The target is a 3D domain-containing protein from Clostridium beijerinckii, or possibly one domain of it.

Target sequence: MTKKKEAEEKEQEKSVTPEWKDFILTFYTSLDSENSSAGPVTCQNKPLTPGGVANNVIPLNTQIYLDGYGQVTVNDKGSDKYFGVDNRLDVFVQREPGEDDHDYFRRVNSYGVQRVRGYIVK

Starting minibinder: VDAFEILYLFENGEPEEISNSIDKLSDEEFEELIEELEELFEENPDLEDKGFNAIPLLYRRRRHR

Backbone model:
Amino acid sequence: MTKKKEAEEKEQEKSVTPEWKDFILTFYTSLDSENSSAGPVTCQNKPLTPGGVANNVIPLNTQIYLDGYGQVTVNDKGSDKYFGVDNRLDVFVQREPGEDDHDYFRRVNSYGVQRVRGYIVK
Amino acid sequence: VDAFEILYLFENGEPEEISNSIDKLSDEEFEELIEELEELFEENPDLEDKGFNAIPLLYRRRRHR
Repeated sequence: MTKKKEAEEKEQEKSVTPEWKDFILTFYTSLDSENSSAGPVTCQNKPLTPGGVANNVIPLNTQIYLDGYGQVTVNDKGSDKYFGVDNRLDVFVQREPGEDDHDYFRRVNSYGVQRVRGYIVK
Repeated sequence: VDAFEILYLFENGEPEEISNSIDKLSDEEFEELIEELEELFEENPDLEDKGFNAIPLLYRRRRHR
């Protein structure tokens, strides 16, 4: 029975393979102008670190694999309107050595919106 | 400030010009700006990704509490 066999294969794939899905990435900086008066810190008042991302519904400390970016960790939150869904991540981008505010802003702004495949690491 | 001015600053301005412009807004005026941006991007697909990039940054500046 082709239909039953397909259902069993899909169920087995789901239980063994990671659940790939599409993520929408935006990028933010540690510039004072892009951060509130609390400074360039996460929602837990910790320093912004490379590999950190913001999302409001995926639990803090969850690891996510992003194709082309590697593994990231949810350590921050953003606006509920934009990050209250499980497929949008705001990615912190570290300043380069010697990079001034203008160049840092321009570089990260130029990344725009990226759409990538990824999965939550279990 | 209005949606067109904010987009101009994202493309051509310094980051502090953006923060200075939105810091003057009441919470109501800020949300009106966001709605104006969202309408603009819905009507102009070429600008849509700029909005998805810009709006989270604006919220992050106002993030406090």

All structures here are modeled, and every effect on binding is a prediction drawn from them, not a measurement.

## Candidate 1: L9P and F52H

In the starting design, our first parent, L9 in helix 1 grazes target R106, and F52 in helix 4 brushes target T26, Y82, R88, V113 and R115. Would L9P with F52H be predicted to bind better or worse?

Result: Worse, so the parent stays.

P9 grazes target F105 and H52 only V113. Despite new contacts elsewhere, binder F10 and E11 lose backbone hydrogen bonds to target R106, and E14 loses its bond to H102. Proline may distort helix 1, though either mutation could be responsible.

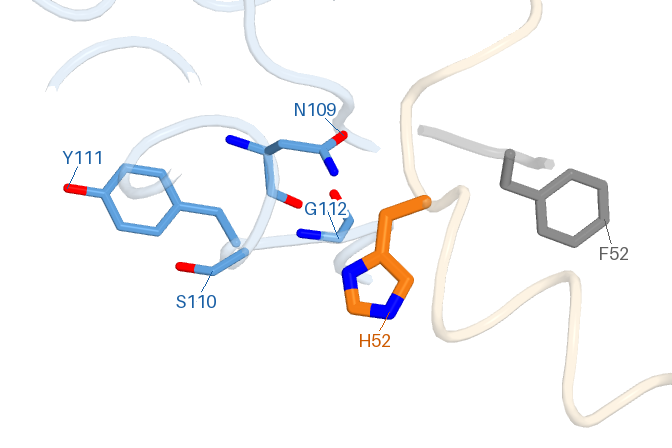
F52H near target N109, S110, Y111 and G112, with the old binder overlaid on the new pose (old side chain gray, new orange, target residues blue). Only one of the repeated predictions is pictured each time, with dashes for its possible hydrogen bonds; the description keeps to bonds found in a majority of the models.

## Candidate 2: F52Y and R61D

F52Y adds a hydroxyl to that lightly touching ring. R61D replaces a helix 4 arginine that hydrogen-bonds to the backbone of target D32 and N35. Should we expect a downgrade?

Result: Yes, a large predicted downgrade.

The binder finds no reliable placement. Aspartate cannot donate arginine's hydrogen bonds and may repel target D32, but the tyrosine could also contribute.

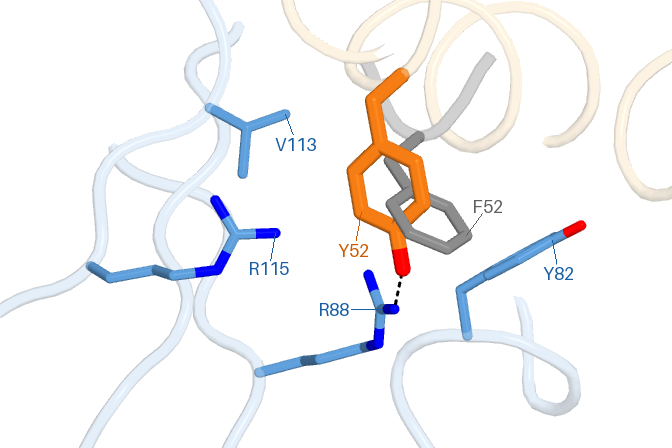
F52Y with target Y82, R88, V113 and R115.

## Candidate 3: S19Q

Binder S19, in helix 2, rests against target S33. Is S19Q predicted to outperform the parent?

Result: No, it underperforms badly in the model.

No convincing complex emerges. With only one mutation involved, the likely explanation is that glutamine is too long for this close approach.

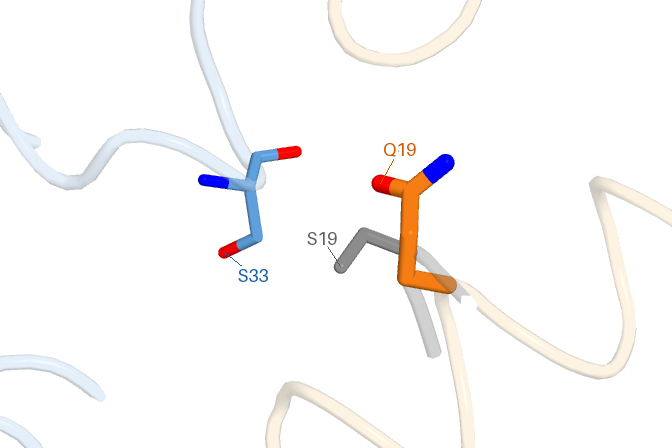
S19Q beside target S33.

## Candidate 4: S19E and R60E

S19 sits against target S33. R60, in helix 4, lies on target Y28, hydrogen-bonds to N35 and the V41 backbone, and forms a salt bridge with D76. What do S19E and R60E do to predicted engagement?

Result: Probably much weaker engagement.

The binding mode becomes uncertain. E60 would put a negative charge beside target D76, and E19 may be crowded much like glutamine.

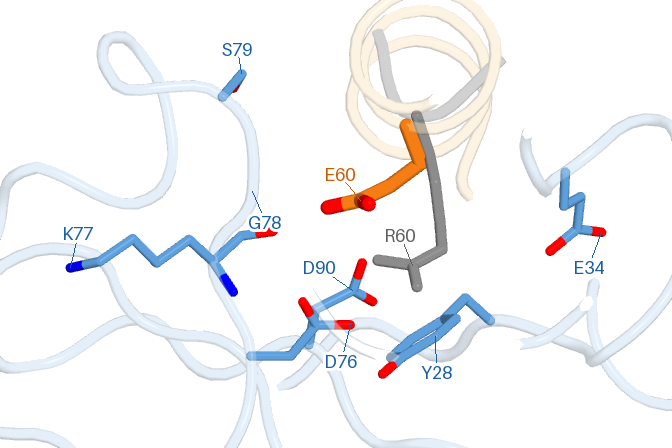
R60E among target Y28, E34, D76, K77, S79 and D90.

## Candidate 5: F52L and L58V

Both positions are in helix 4, where F52 skims the target around Y82 and V113 and L58 makes no lasting contact. Can I order F52L with L58V without expecting to lose binding?

Result: No, predicted binding drops sharply.

Neither new residue holds a target contact. Binder F10 and P56 gain packing, but E38 loses its salt bridge to target K81 and its hydrogen bond to Y82. Valine suits helices less well than leucine and might unsettle the binder, though this pair cannot establish that.

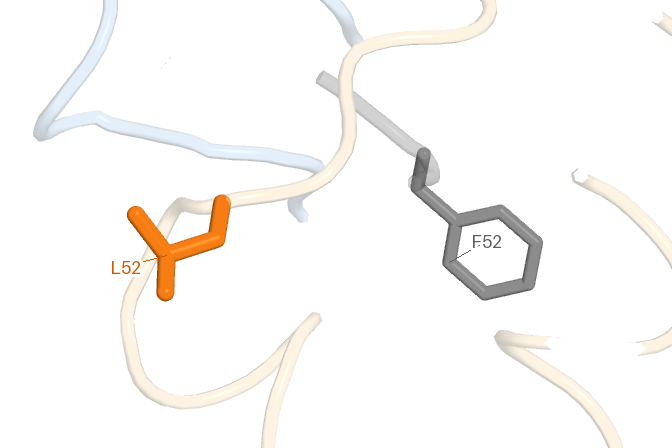
F52L, with the old binder overlaid on the new pose and no target residue near enough to draw.

## Candidate 6: P15S and R60K

P15, in helix 2, nestles against target L31 and F105, while R60 links target Y28, N35, V41 and D76. Would P15S with R60K bind better or worse in the model?

Result: Far worse than the parent.

The binder has no dependable pose. Lysine keeps the charge but lacks arginine's flat, multi-donor tip, and serine gives up proline's nonpolar ring. Either loss could matter.

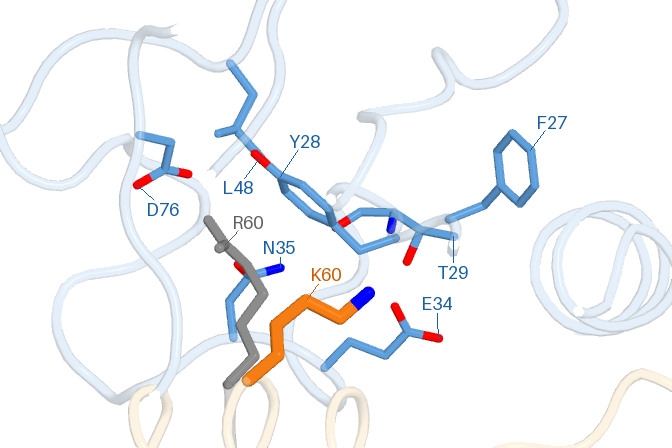
R60K, overlaid on the parent's pose, near target Y28, E34, N35 and D76.

## Candidate 7: D49E and R61T

D49, in helix 4, touches target V113 and pairs with R115. R61 bonds to the target backbone at D32 and N35. Should D49E with R61T count as a predicted downgrade?

Result: Yes, a steep one.

The model cannot settle on a complex. Threonine is probably too short to replace R61, and the longer glutamate may misalign the salt bridge.

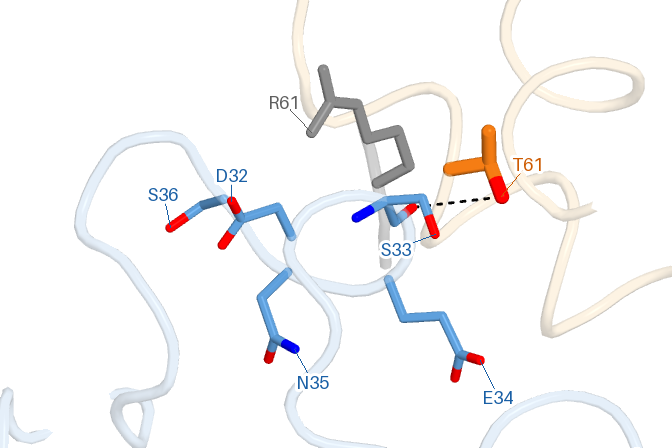
R61T beside target D32, S33, E34, N35 and S36.

## Candidate 8: E14Y and S19R

Binder loop residue E14 leans on and hydrogen-bonds to target H102, and S19 meets target S33. Is it fair to expect E14Y with S19R to beat the parent?

Result: No, it is predicted to fall far short.

Its placement is unreliable. Arginine fits the suspected crowding at position 19, although losing the E14 carboxylate may hurt too.

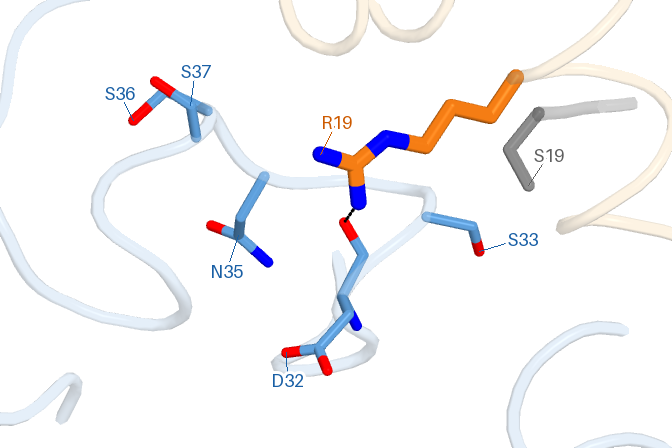
S19R near target D32, S33, N35, S36 and S37.

## Candidate 9: F10W and R63F

F10, in helix 1, touches target F105, and its backbone bonds to R106 and N109. R63, in the binder's tail, bonds to target S36 and T42, touches C43 and pairs with D76. How should F10W with R63F affect engagement?

Result: Probably weaker engagement.

W10 lies against target F105 and N109 and keeps the R106 bond, but F63 loses contact. Binder N53 also trades its bond to target N109 for one to the F27 backbone. The cost could come from either the bulkier ring or the lost polar contacts.

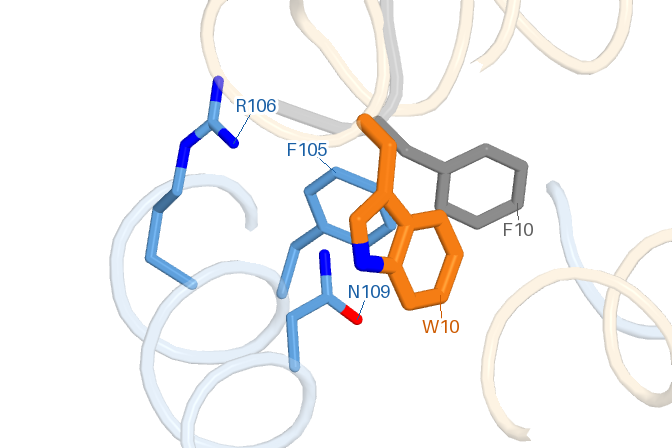
F10W with target F105, R106 and N109.

## Candidate 10: E16Y and R63E

E16, in helix 2, sits near the like-charged target D101, while R63 forms its salt bridge with target D76. Can I order E16Y with R63E and expect to keep binding?

Result: Yes, predicted binding holds about steady, and the parent is retained.

Y16 grazes target S33, E63 grazes S36, and binder P56 gains contact with Y82. Relief of repulsion at position 16 may offset the lost salt bridge, or neither may matter much.

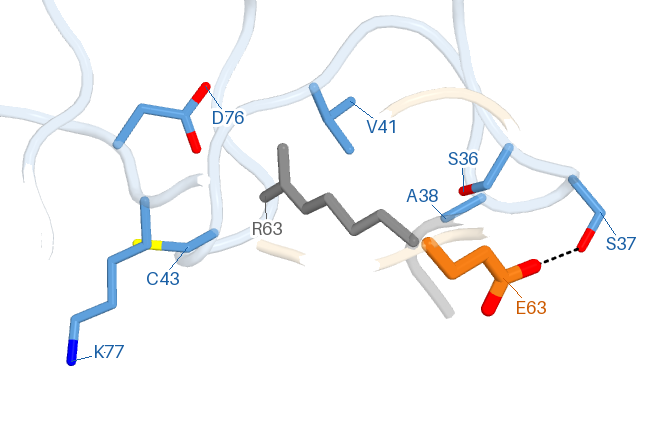
R63E near target S36, A38, V41, C43 and D76.

## Candidate 11: P15F and I55F

P15 fits against target L31 and F105, and I55 in helix 4 against target Y82. Is P15F with I55F expected to bind better or worse?

Result: Much worse, by the prediction.

No credible docking results. Both sites have nonpolar partners, but one or both may lack room for a phenyl ring.

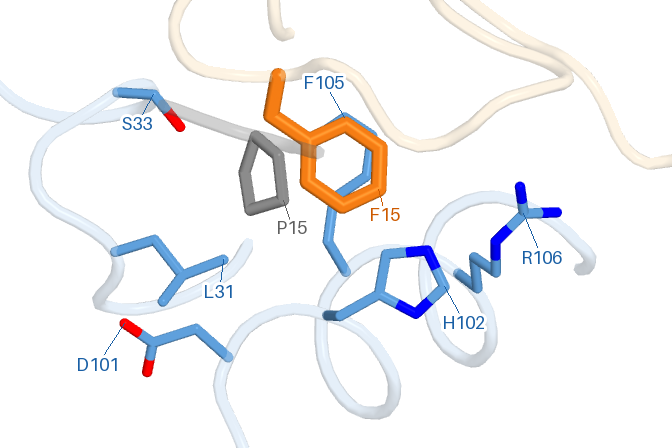
P15F among target L31, S33, D101, H102, F105 and R106.

## Candidate 12: I55W

I55W changes only the isoleucine that lies against target Y82. Does the model see a downgrade?

Result: Yes, a severe predicted downgrade.

The complex is no longer well defined. Tryptophan is probably too bulky beside Y82, which would also fit the previous candidate's result with phenylalanine.

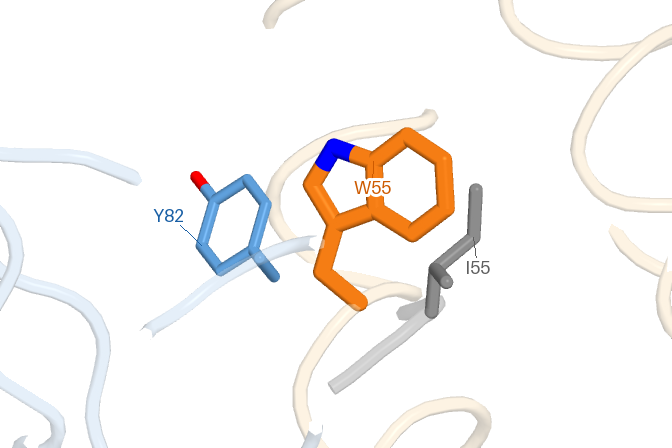
I55W beside target Y82.

## Candidate 13: N12L and D49I

N12, in helix 1, just reaches target R106, and D49 contacts target V113 and R115. Does N12L with D49I outperform the parent in the model?

Result: No, it underperforms.

The L12 backbone bonds to target H102, while I49 only skims G112. The R115 salt bridge is gone, along with hydrogen bonds from binder F10 and E14. Losing the charge pair plausibly contributes, but both regions change.

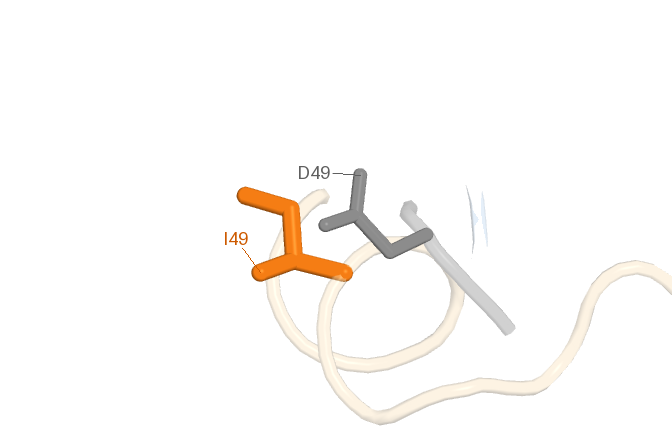
D49I, with the old binder overlaid on the new pose and no target residue within drawing range.

## Candidate 14: F10M and R60L

F10 lies against target F105, and R60 spans target Y28, N35, V41 and D76. What is the predicted consequence of F10M with R60L?

Result: Probably far weaker engagement.

The binder's position becomes doubtful. Leucine offers neither hydrogen bonds nor a charge for target D76, and methionine removes an aromatic contact.

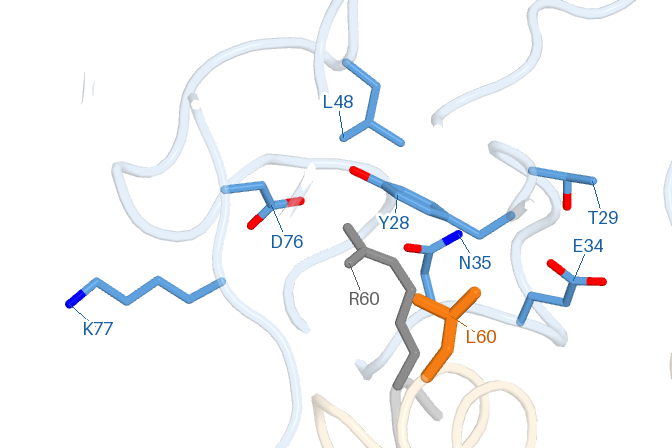
R60L, overlaid on the parent's pose, near target Y28, E34, N35 and D76.

## Candidate 15: S19Y and R60D

S19 adjoins target S33, and R60 pairs with target D76. Can I order S19Y with R60D without worrying about predicted binding?

Result: No, binding likely falls a long way.

The model yields no trustworthy arrangement. Tyrosine probably crowds S33, and aspartate brings a like charge toward D76.

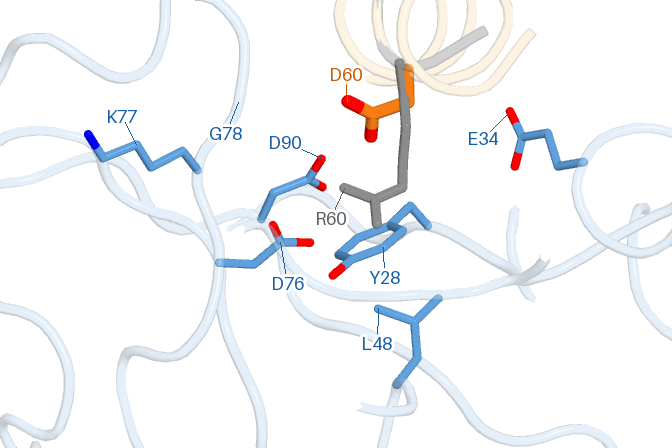
R60D among target Y28, E34, D76, K77 and D90.

## Candidate 16: F10W and Y59F

F10 contacts target F105, and Y59 in helix 4 rests on target S79 and Y82. Would F10W with Y59F be predicted to bind better or worse?

Result: Far worse.

No pose is well supported. Candidate 9 still docks with W10, so suspicion falls on Y59F or the combination. The parent's contacts do not explain why that hydroxyl would matter.

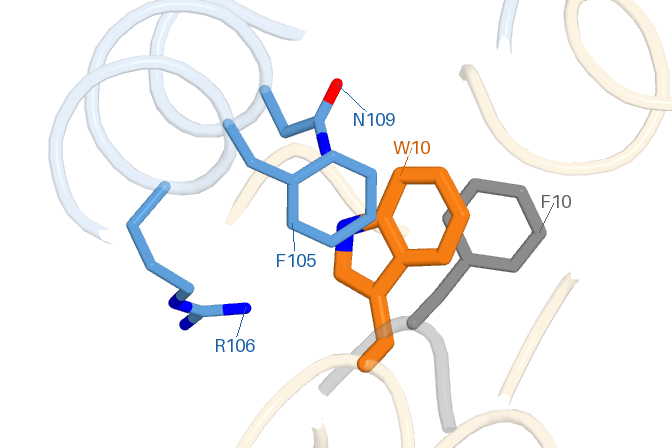
F10W alongside target F105, R106 and N109.

## Candidate 17: F52L

F52 makes glancing contact with target T26, Y82, R88, V113 and R115. Should F52L alone be considered a predicted downgrade?

Result: No, a predicted upgrade, and it becomes the parent.

L52 settles against target V113. A smaller, flexible nonpolar side chain may seat better than the rigid ring. This also points to L58V, alone or in combination, as the trouble in candidate 5.

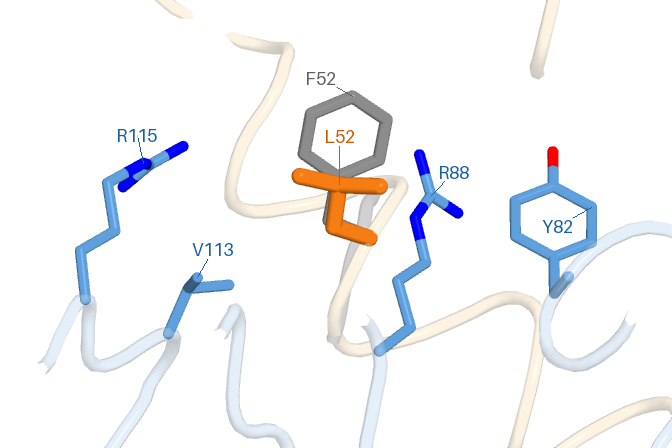
F52L with target Y82, R88, V113 and R115.

## Candidate 18: S19A and H64F

S19 touches target S33, while H64 in the binder's tail has no persistent partner. Is S19A with H64F predicted to outperform the new parent?

Result: Yes, it does better in the model, and both mutations carry forward.

A19 keeps the S33 contact, F64 reaches target A38, and binder L52 now meets Y82. Alanine is small and favors helices, while phenylalanine adds a nonpolar contact, so either could account for the gain.

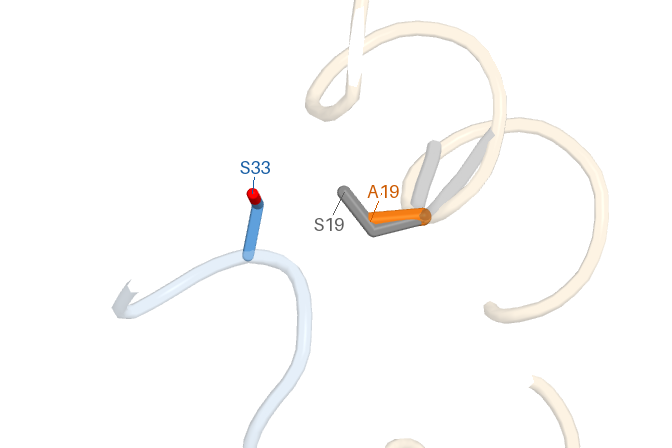
S19A beside target S33.

## Candidate 19: L52Y

Binder L52 now leans against target Y82. What should L52Y do to engagement?

Result: Probably weaker engagement, so leucine stays.

Y52 also lies against Y82, so the contacts alone do not explain the drop. The site may simply prefer a compact aliphatic side chain to a ring.

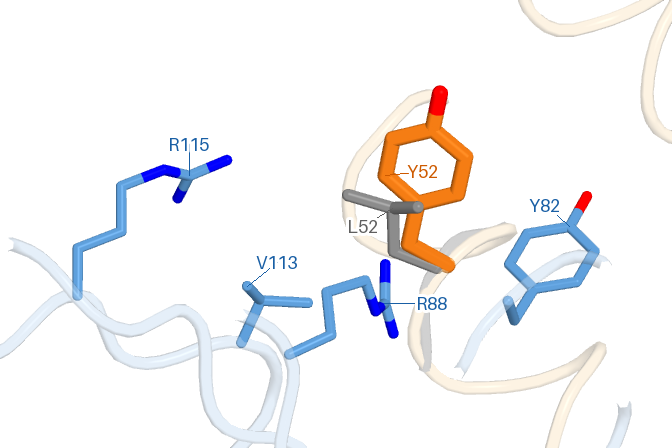
L52Y with target Y82, R88, V113 and R115.

## What the target wants

The best design is candidate 18, carrying S19A, F52L and H64F. It has a confidently modeled interface and is predicted to bind far better than the start.

Final sequence: VDAFEILYLFENGEPEEIANSIDKLSDEEFEELIEELEELFEENPDLEDKGLNAIPLLYRRRRFR

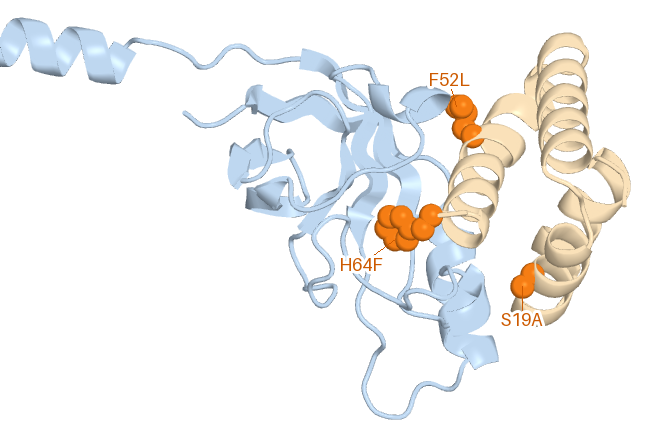
The final complex, with the target pale blue, the binder pale orange and the changed side chains as orange spheres.

Helix 4 carries much of the modeled interface. The predictions favor leucine at binder position 52 and isoleucine at 55, both against target Y82, with Y59 alongside and P56 and L57 meeting target F83 and Y28. They also favor keeping the polar partners: binder R60 with target D76 and N35, R61 with the D32 and N35 backbone, D49 with R115, and E38 with K81.

Elsewhere, the preferred design keeps F10 near target N109, E14 on H102, P15 and I18 on F105, and a small residue at 19 facing S33. In the tail, F64 adds contact with target A38, while R63 appears replaceable, at least alongside E16Y.

The predictions argue most directly against long side chains at 19, bulky rings at 55 and tyrosine at 52. Every replacement of R60 or R61 also fares poorly, as does L58V, though each comes with a second mutation, making that evidence less certain.